# Stepwise changes to a minibinder against a peptidase inhibitor family I36 protein

The target is a peptidase inhibitor family I36 protein from Actinomycetes.

Target sequence, possibly a single domain: MSAISARVRPLRVAVPLAASIGLLLSTGSGTAQADTTADPATACPFSRTLCLFDQPDYNGARFTAQSLNPPTGVCVDLVEHGWGGTRARSAVNNAPQTPVLFAGSDCTGSPLPLSGNGLNASFTFDAKSVIVH

Starting binder: MSEEELVEEYEELKKLISERYGPLVAVINPRRKGEGPRFVFISEKYELTIDEDTYEIEKKKIV

Backbone model:
Amino acid sequence: MSAISARVRPLRVAVPLAASIGLLLSTGSGTAQADTTADPATACPFSRTLCLFDQPDYNGARFTAQSLNPPTGVCVDLVEHGWGGTRARSAVNNAPQTPVLFAGSDCTGSPLPLSGNGLNASFTFDAKSVIVH
Amino acid sequence: MSEEELVEEYEELKKLISERYGPLVAVINPRRKGEGPRFVFISEKYELTIDEDTYEIEKKKIV
Repeated sequence: MSAISARVRPLRVAVPLAASIGLLLSTGSGTAQADTTADPATACPFSRTLCLFDQPDYNGARFTAQSLNPPTGVCVDLVEHGWGGTRARSAVNNAPQTPVLFAGSDCTGSPLPLSGNGLNASFTFDAKSVIVH
Repeated sequence: MSEEELVEEYEELKKLISERYGPLVAVINPRRKGEGPRFVFISEKYELTIDEDTYEIEKKKIV
């Protein structure tokens, strides 16, 4: 009956410290616009890896793919992993070779090379597979 | 579980999987609807999906 758990849990909540943090928000950083576009190095911090994102500007859910046999390349099925169609909307590539999205399975059909110097901030492509190196 | 802990387990799993199923050629980590991180190891013969809670392996033969 003491409600001891309620006293402990709510009082531990950082709301009082958040009020102090809220006052610090008045410092007004001039880089606030960068907060709406993910930093590609932070969004895809993995070496030798392709990151696909389901929103533009490196936001949203992330799919990663890394070839363990570079530079040969490996074709990855996107449909069977829930990333087929136009789900991918941006990409960061940290692998040495340009990955290519493909409209067909098994890396067949129309290609879309993700060539923007490793950074592709916005695209729409109905993909079934991707080759990664 | 943190991403750092998952990476450590991923490296250990990669070793164990390659010993049992042969050399690996890729690893992917799709974020499926309603699921946390999920490792899929790819070899010449198999796609091997690891349930991160039970460590059960779902094997799919590549034709």

Every structure here is predicted, and every statement about binding is inferred from those models rather than measured.

1. The first step is N29S/P30I, in the binder's first strand. Asn29 pairs its backbone with target Thr64, and Pro30 rests against target Phe63 and His81. The result is a large predicted gain, and this design becomes the incumbent on which further changes are made. The pose shifts, with Ile30 keeping the proline's partners and Ser29 adding hydrogen bonds to Thr64, although binder Glu3 loses its salt bridge to target Arg62. Serine may fit Thr64 better, and isoleucine suits a strand better than proline, but their shares cannot be separated.

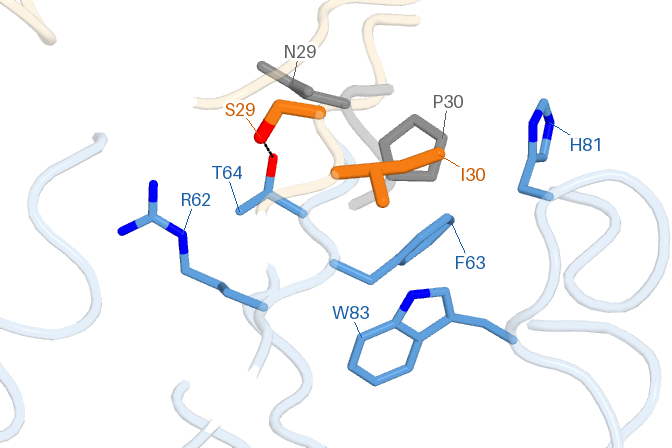
N29S/P30I beside target Phe63, Thr64 and His81, with old side chains gray, new ones orange and target residues blue. Only one of the repeated predictions is pictured each time, with dashes for its possible hydrogen bonds; a bond that most other predictions lack is treated as absent in the text.

2. L24E/V25Y alters the entry to that strand, where Leu24 leans on target Leu68 and Val25 pairs with its backbone. A large predicted loss follows, and the incumbent stays. Tyr25 preserves the pairing, but Glu24 leaves Leu68 and only grazes target Val74. Trading a hydrophobic contact for a carboxylate is a plausible cost, though the bulky tyrosine may contribute.

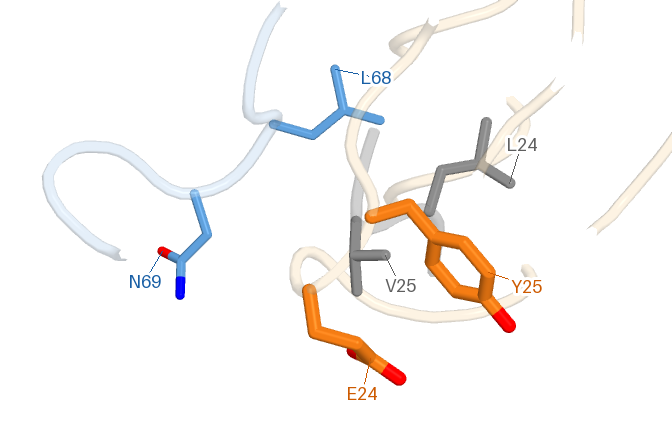
L24E/V25Y with target Leu68 and Asn69.

3. In V27E/R31M, both old residues make backbone hydrogen bonds, Val27 to target Gln66 and Arg31 to target Arg62. Val27 also touches target Leu68, while Arg31 lies against Arg62 despite their like charges. The pair gives a predicted loss and is dropped. Both new residues keep these contacts and the charge clash goes, but the pose shifts, and binder Leu6 and Val7 leave the target's Pro45–Phe46 patch. That lost helix packing may outweigh any electrostatic relief.

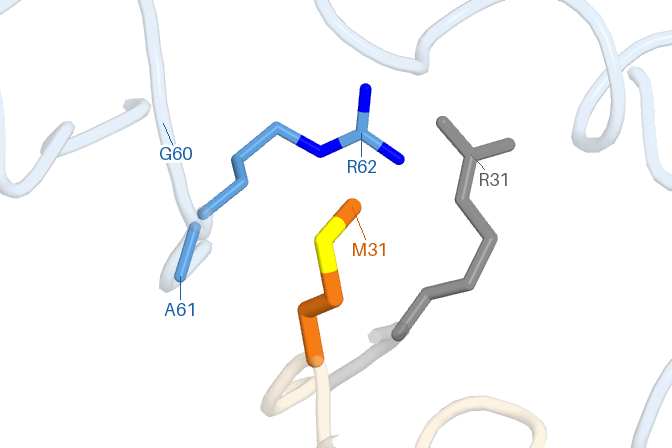
R31M near target Gly60, Ala61 and Arg62, with the old binder laid onto the new pose.

4. V27T/I28Y changes Val27, with its contacts to target Gln66 and Leu68, and Ile28, which sits against target Phe63, Val76 and His81. This brings a predicted gain, and both changes are carried forward. Thr27 keeps the backbone bond but gives up Leu68. Tyr28 retains the isoleucine's partners and also reaches target Ala65, while binder Ile30 loses His81. The ring probably fills this largely hydrophobic surface more completely, though threonine may help too.

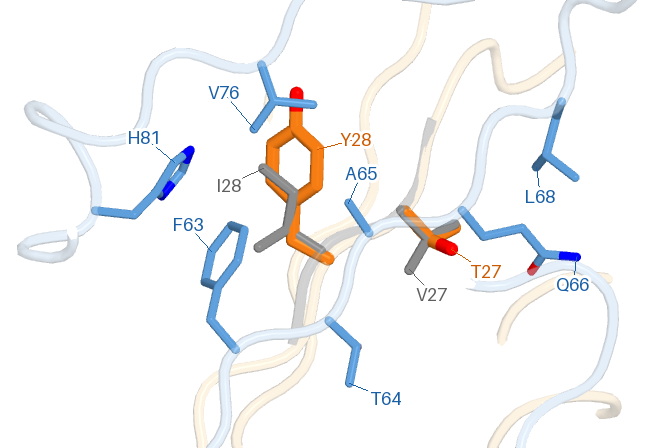
V27T/I28Y among target Phe63, Ala65, Gln66, Leu68, Val76 and His81.

5. Next comes T27I/K33Y. Thr27 pairs with target Gln66, and Lys33, in the loop after the strand, only brushes target Ala61. The predicted loss is large, so neither is kept. Ile27 reaches target Leu68 and Tyr33 covers target Gly60 and Ala61, but the pose shifts. Binder Ser29 loses a hydrogen bond to target Thr64, and binder Arg31 loses those it makes in the incumbent to the backbones of target Gly60 and Arg62. The added packing seems a poor exchange for these bonds.

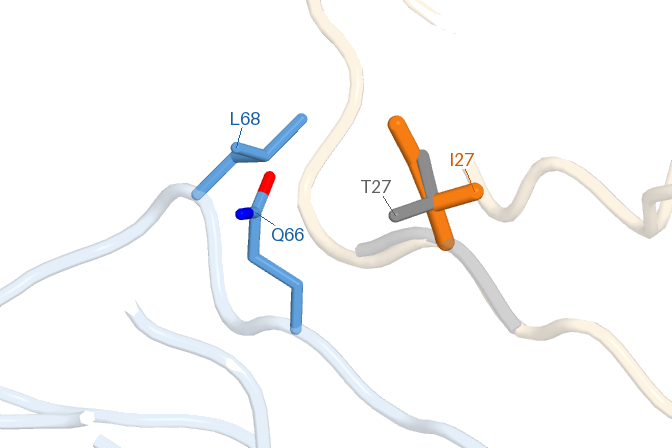
T27I beside target Gln66 and Leu68.

6. E3N/I42V combines a change in the helix, where Glu3 touches target Thr42, with one in the second strand, where binder Ile42 has no steady target contact. The design shows a predicted gain and becomes the incumbent. Asn3 hydrogen-bonds to the backbone of target Thr42 and meets target Pro45, while Val42 stays out of the interface. An amide can donate a hydrogen bond where a carboxylate cannot, which is the likelier explanation, although Val42 could act through the fold.

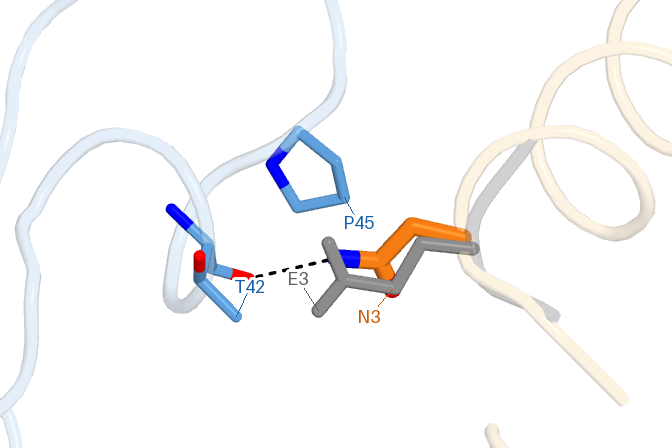
E3N with target Thr42 and Pro45, the old binder superimposed on the new pose.

7. T27I/R31L replaces Thr27, the backbone partner of target Gln66, and Arg31, which bonds to the backbones of target Gly60 and Arg62. It is set aside with a large predicted loss. Ile27 again finds target Leu68, and Leu31 still pairs with Arg62, but its side chain cannot bond to Gly60. The pose shifts, and binder Phe39 leaves target Phe46. Either change could be responsible, since both designs with Ile27 have moved and lost the Gly60 bond.

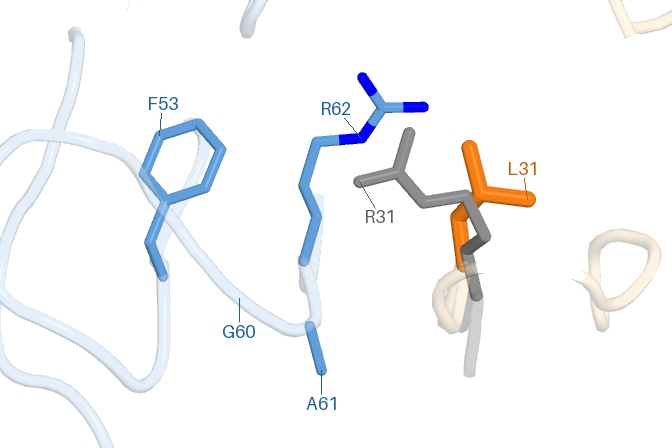
R31L among target Phe53, Gly60, Ala61 and Arg62.

8. V25K/E44K puts lysines in place of Val25, which pairs with the backbone of target Leu68, and Glu44, a loop residue with no lasting target contact. The outcome is a large predicted loss, leaving the incumbent in place. The binder adopts a different pose, in which neither lysine holds the target. A flexible, charged residue at 25 may unsettle the end of the paired strand, though the added positive charge overall could also matter.

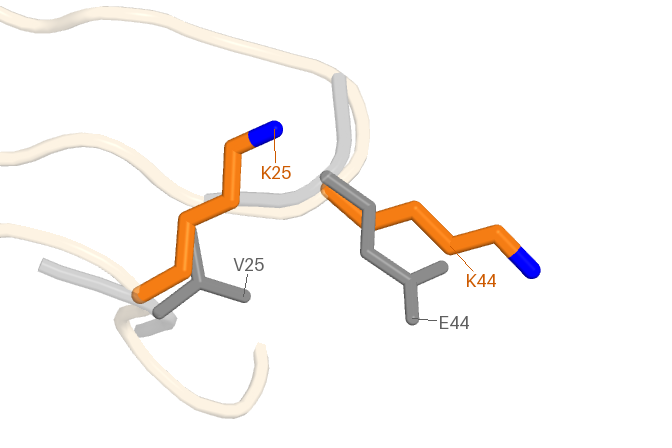
V25K/E44K with the old binder laid onto the new pose and no target residue near enough to draw.

9. In Y10Q/K61R, helix residue Tyr10 lies against target Phe46 and hydrogen-bonds to target Gln66, whereas binder Lys61, in the last strand, has no steady partner on the target. Predicted binding is essentially unchanged, and the incumbent is retained. Gln10 still touches Phe46 but drops the hydrogen bond, binder Leu6 slips off Phe46, and Arg61 stays clear of the interface. Neither the tyrosine ring nor its bond to Gln66 appears essential.

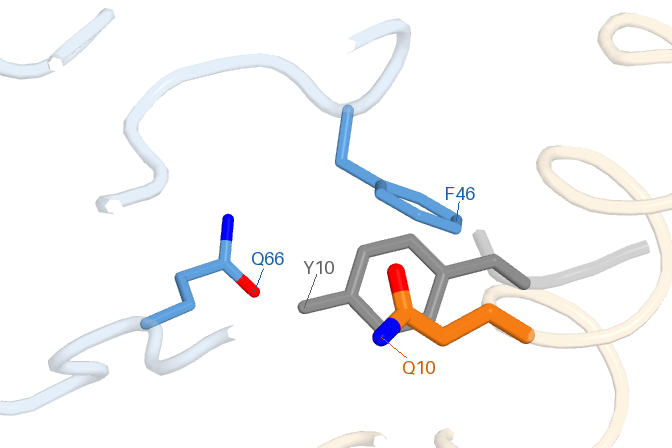
Y10Q with target Phe46 and Gln66.

10. N3E/Y28I restores two starting residues. Asn3 holds target Thr42 and Pro45, and Tyr28 covers target Phe63, Ala65, Val76 and His81. Reverting them produces a large predicted loss, so both stay as they were. Glu3 touches Pro45 without bonding to Thr42, and Ile28 falls short of Ala65. The contacts gained in steps 4 and 6 thus vanish together, which supports their value without showing which matters more.

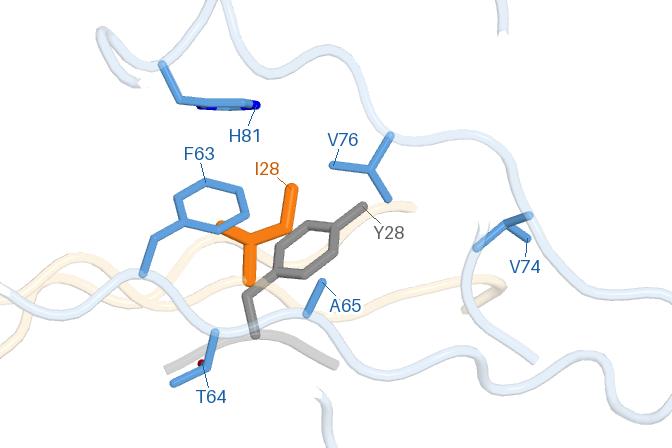
Y28I against target Phe63, Ala65, Val76 and His81.

11. R31K/R32F changes adjacent arginines. Arg31 engages target Gly60 and Arg62, and Arg32 makes only glancing contact with target Ala61. The models return a large predicted loss, and the pair is discarded. In a shifted pose, Lys31 keeps the Arg62 contacts but misses Gly60, while Phe32 merely skims target Ala61 and Arg87. Positive charge alone evidently does not preserve the Gly60 bond, which may need arginine's reach and geometry. Phe32 may carry its own cost.

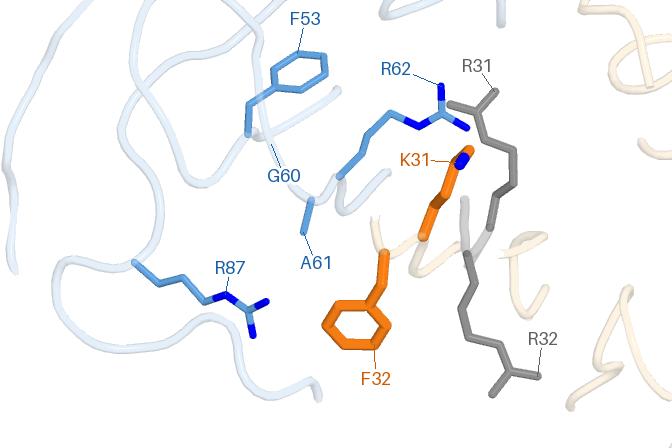
R31K/R32F near target Gly60, Ala61, Arg62 and Arg87.

12. L6R/F39L alters two residues that converge on target Phe46, Leu6 from the helix and Phe39 from the second strand. The incumbent stands, as the predicted loss is large. Arg6 scarcely reaches Phe46 and Leu39 has no steady contact. The hydrogen bonds from binder Tyr10 to target Gln66 and from binder Arg31 to target Gly60 also disappear. Phe46 probably needs hydrophobic cover that a charged residue and a smaller one cannot jointly provide.

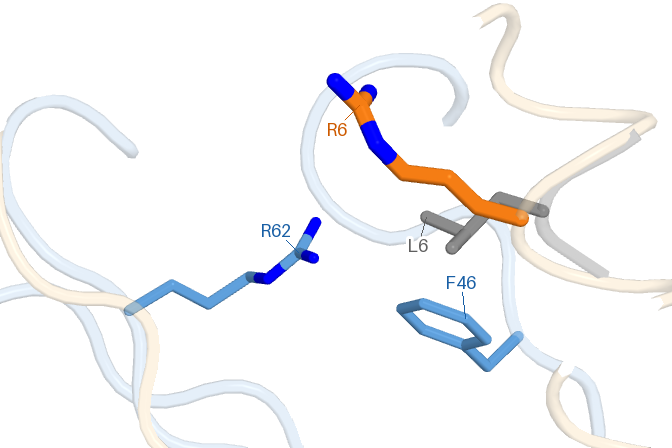
L6R beside target Phe46 and Arg62.

13. T27V/S29N returns two strand positions to their starting residues. Thr27 pairs with target Gln66, and Ser29 bonds to target Thr64 through both backbone and side chain. This gives a large predicted loss and is not adopted. Backbone pairing survives at both positions, but Asn29 lacks serine's side-chain bond, and as the pose shifts binder Arg31 comes away from target Gly60 and Arg62. The short hydroxyl at 29 may help seat the strand, though Val27 could share the blame.

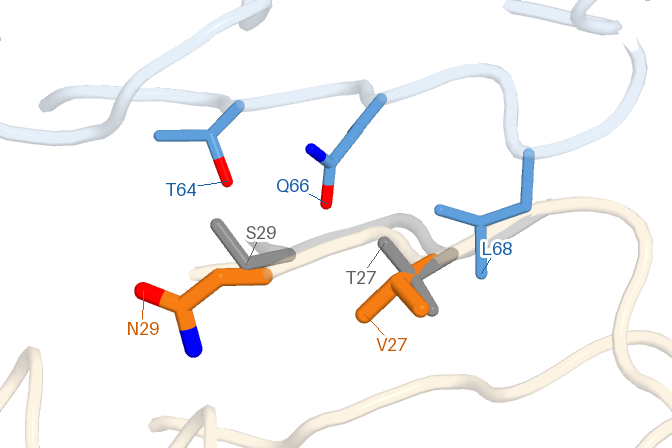
T27V/S29N along target Thr64, Gln66 and Leu68, with the old binder overlaid on the new pose.

14. N3F/E52Y introduces aromatic rings at Asn3, which contacts target Thr42 and Pro45, and at Glu52, a loop residue without a steady target contact. A large predicted loss rules the pair out. Phe3 rests on Pro45 but cannot replace the bond to Thr42, and Tyr52 finds no partner. Binder Arg31 also loses target Gly60, and binder Phe39 loses target Phe46. As in step 10, touching Pro45 seems insufficient without the hydrogen bond.

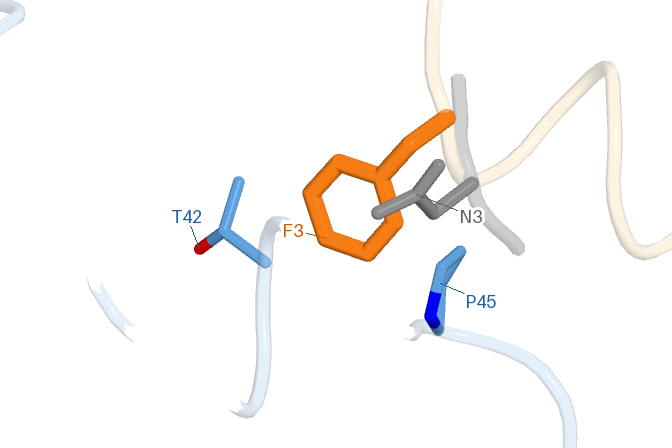
N3F next to target Thr42 and Pro45.

15. V25F/R31F places phenylalanine at both ends of the first strand, where Val25 pairs with target Leu68 and Arg31 holds target Gly60 and Arg62. There is a predicted loss, and the incumbent remains. Both new residues keep the backbone pairing, and Phe31 reaches target Phe46 but has no bond to Gly60. The pose shifts, taking binder Phe39 off Phe46 and breaking the bond from binder Tyr10 to target Gln66. The new aromatic contact may partly compensate for these losses.

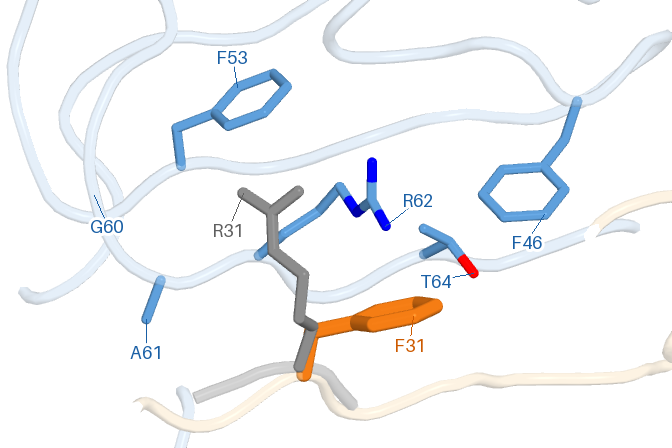
R31F among target Phe46, Phe53, Gly60 and Arg62.

16. Y28Q/R32L replaces Tyr28, spread over target Phe63, Ala65, Val76 and His81, and Arg32, which just brushes target Ala61. The predicted loss is large, and neither change is kept. Gln28 hydrogen-bonds to His81 but misses Ala65, and Leu32 makes only marginal contacts. In the shifted pose, binder Lys14, Arg31 and Phe39 lose their links to target Gln66, Gly60 and Phe46, respectively. A polar bond seems no substitute for the ring, although both steps that remove Arg32 fare badly, so it may matter too.

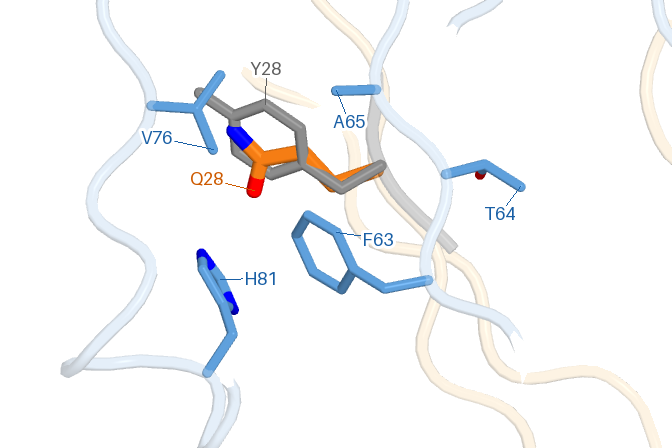
Y28Q with target Phe63, Ala65, Val76 and His81, the old binder superimposed on the new pose.

17. M1L/T27D changes the terminal Met1, which has no steady target contact, and Thr27, the backbone partner of target Gln66. The step ends in a large predicted loss, and the incumbent is unchanged. The binder can no longer be placed reliably on the target, so no contacts explain the result. Aspartate is a poor strand former and would bring charge near target Leu68, making it the likelier cause.

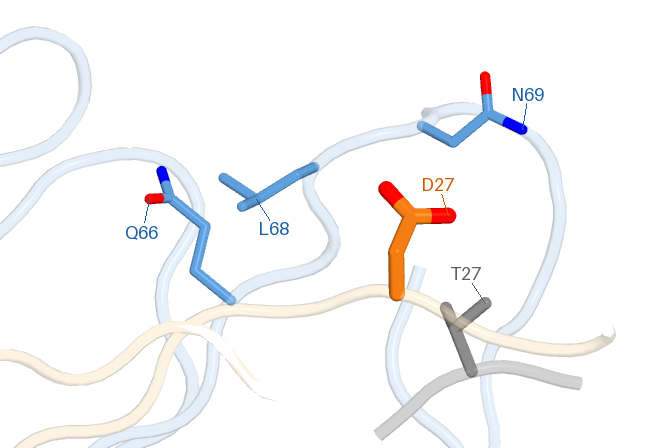
T27D with target Gln66, Leu68 and Asn69.

The best design is the incumbent from step 6, which carries E3N/V27T/I28Y/N29S/P30I/I42V. It shows a large predicted gain over the start, and its interface is modelled with confidence.

Final binder: MSNEELVEEYEELKKLISERYGPLVATYSIRRKGEGPRFVFVSEKYELTIDEDTYEIEKKKIV

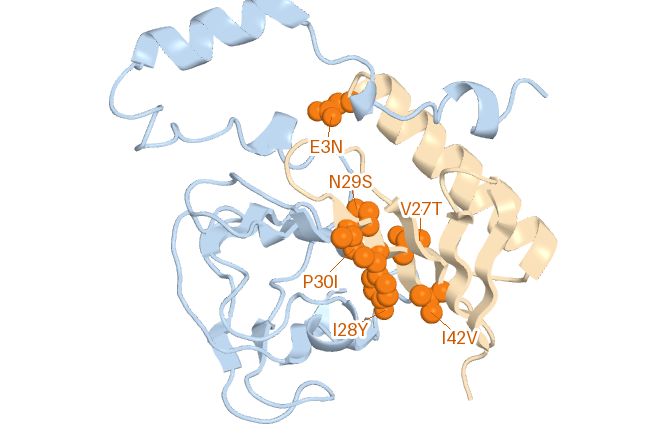
The final complex, with the target pale blue, the binder pale orange and side chains that differ from the start as orange spheres.

The predictions favor a binder whose residues 25 to 31 form a strand paired with the backbones of target Leu68, Gln66, Thr64 and Arg62. Along it they prefer an aromatic Tyr28 over target Phe63, Ala65, Val76 and His81, a small hydroxyl at 29 for Thr64, and a strand-forming hydrophobic residue at 30. Threonine is favored at 27, as is an arginine at 31 that can reach target Gly60, despite the nearby like charge. Leu24 and Val25 hold the other end at Leu68.

Beside the strand, the models favor binder Asn3 bonded to the backbone of target Thr42, with hydrophobic binder residues at 6, 7 and 39 around the target's Pro45–Phe46 patch. Binder position 10 appears more tolerant. They disfavor charge at binder positions 3, 6, 24, 25 and 27, smaller residues at 28, and extra hydrophobic contacts that come at the expense of the strand's hydrogen bonds. Because the changes all came in pairs, each single-residue preference remains an inference.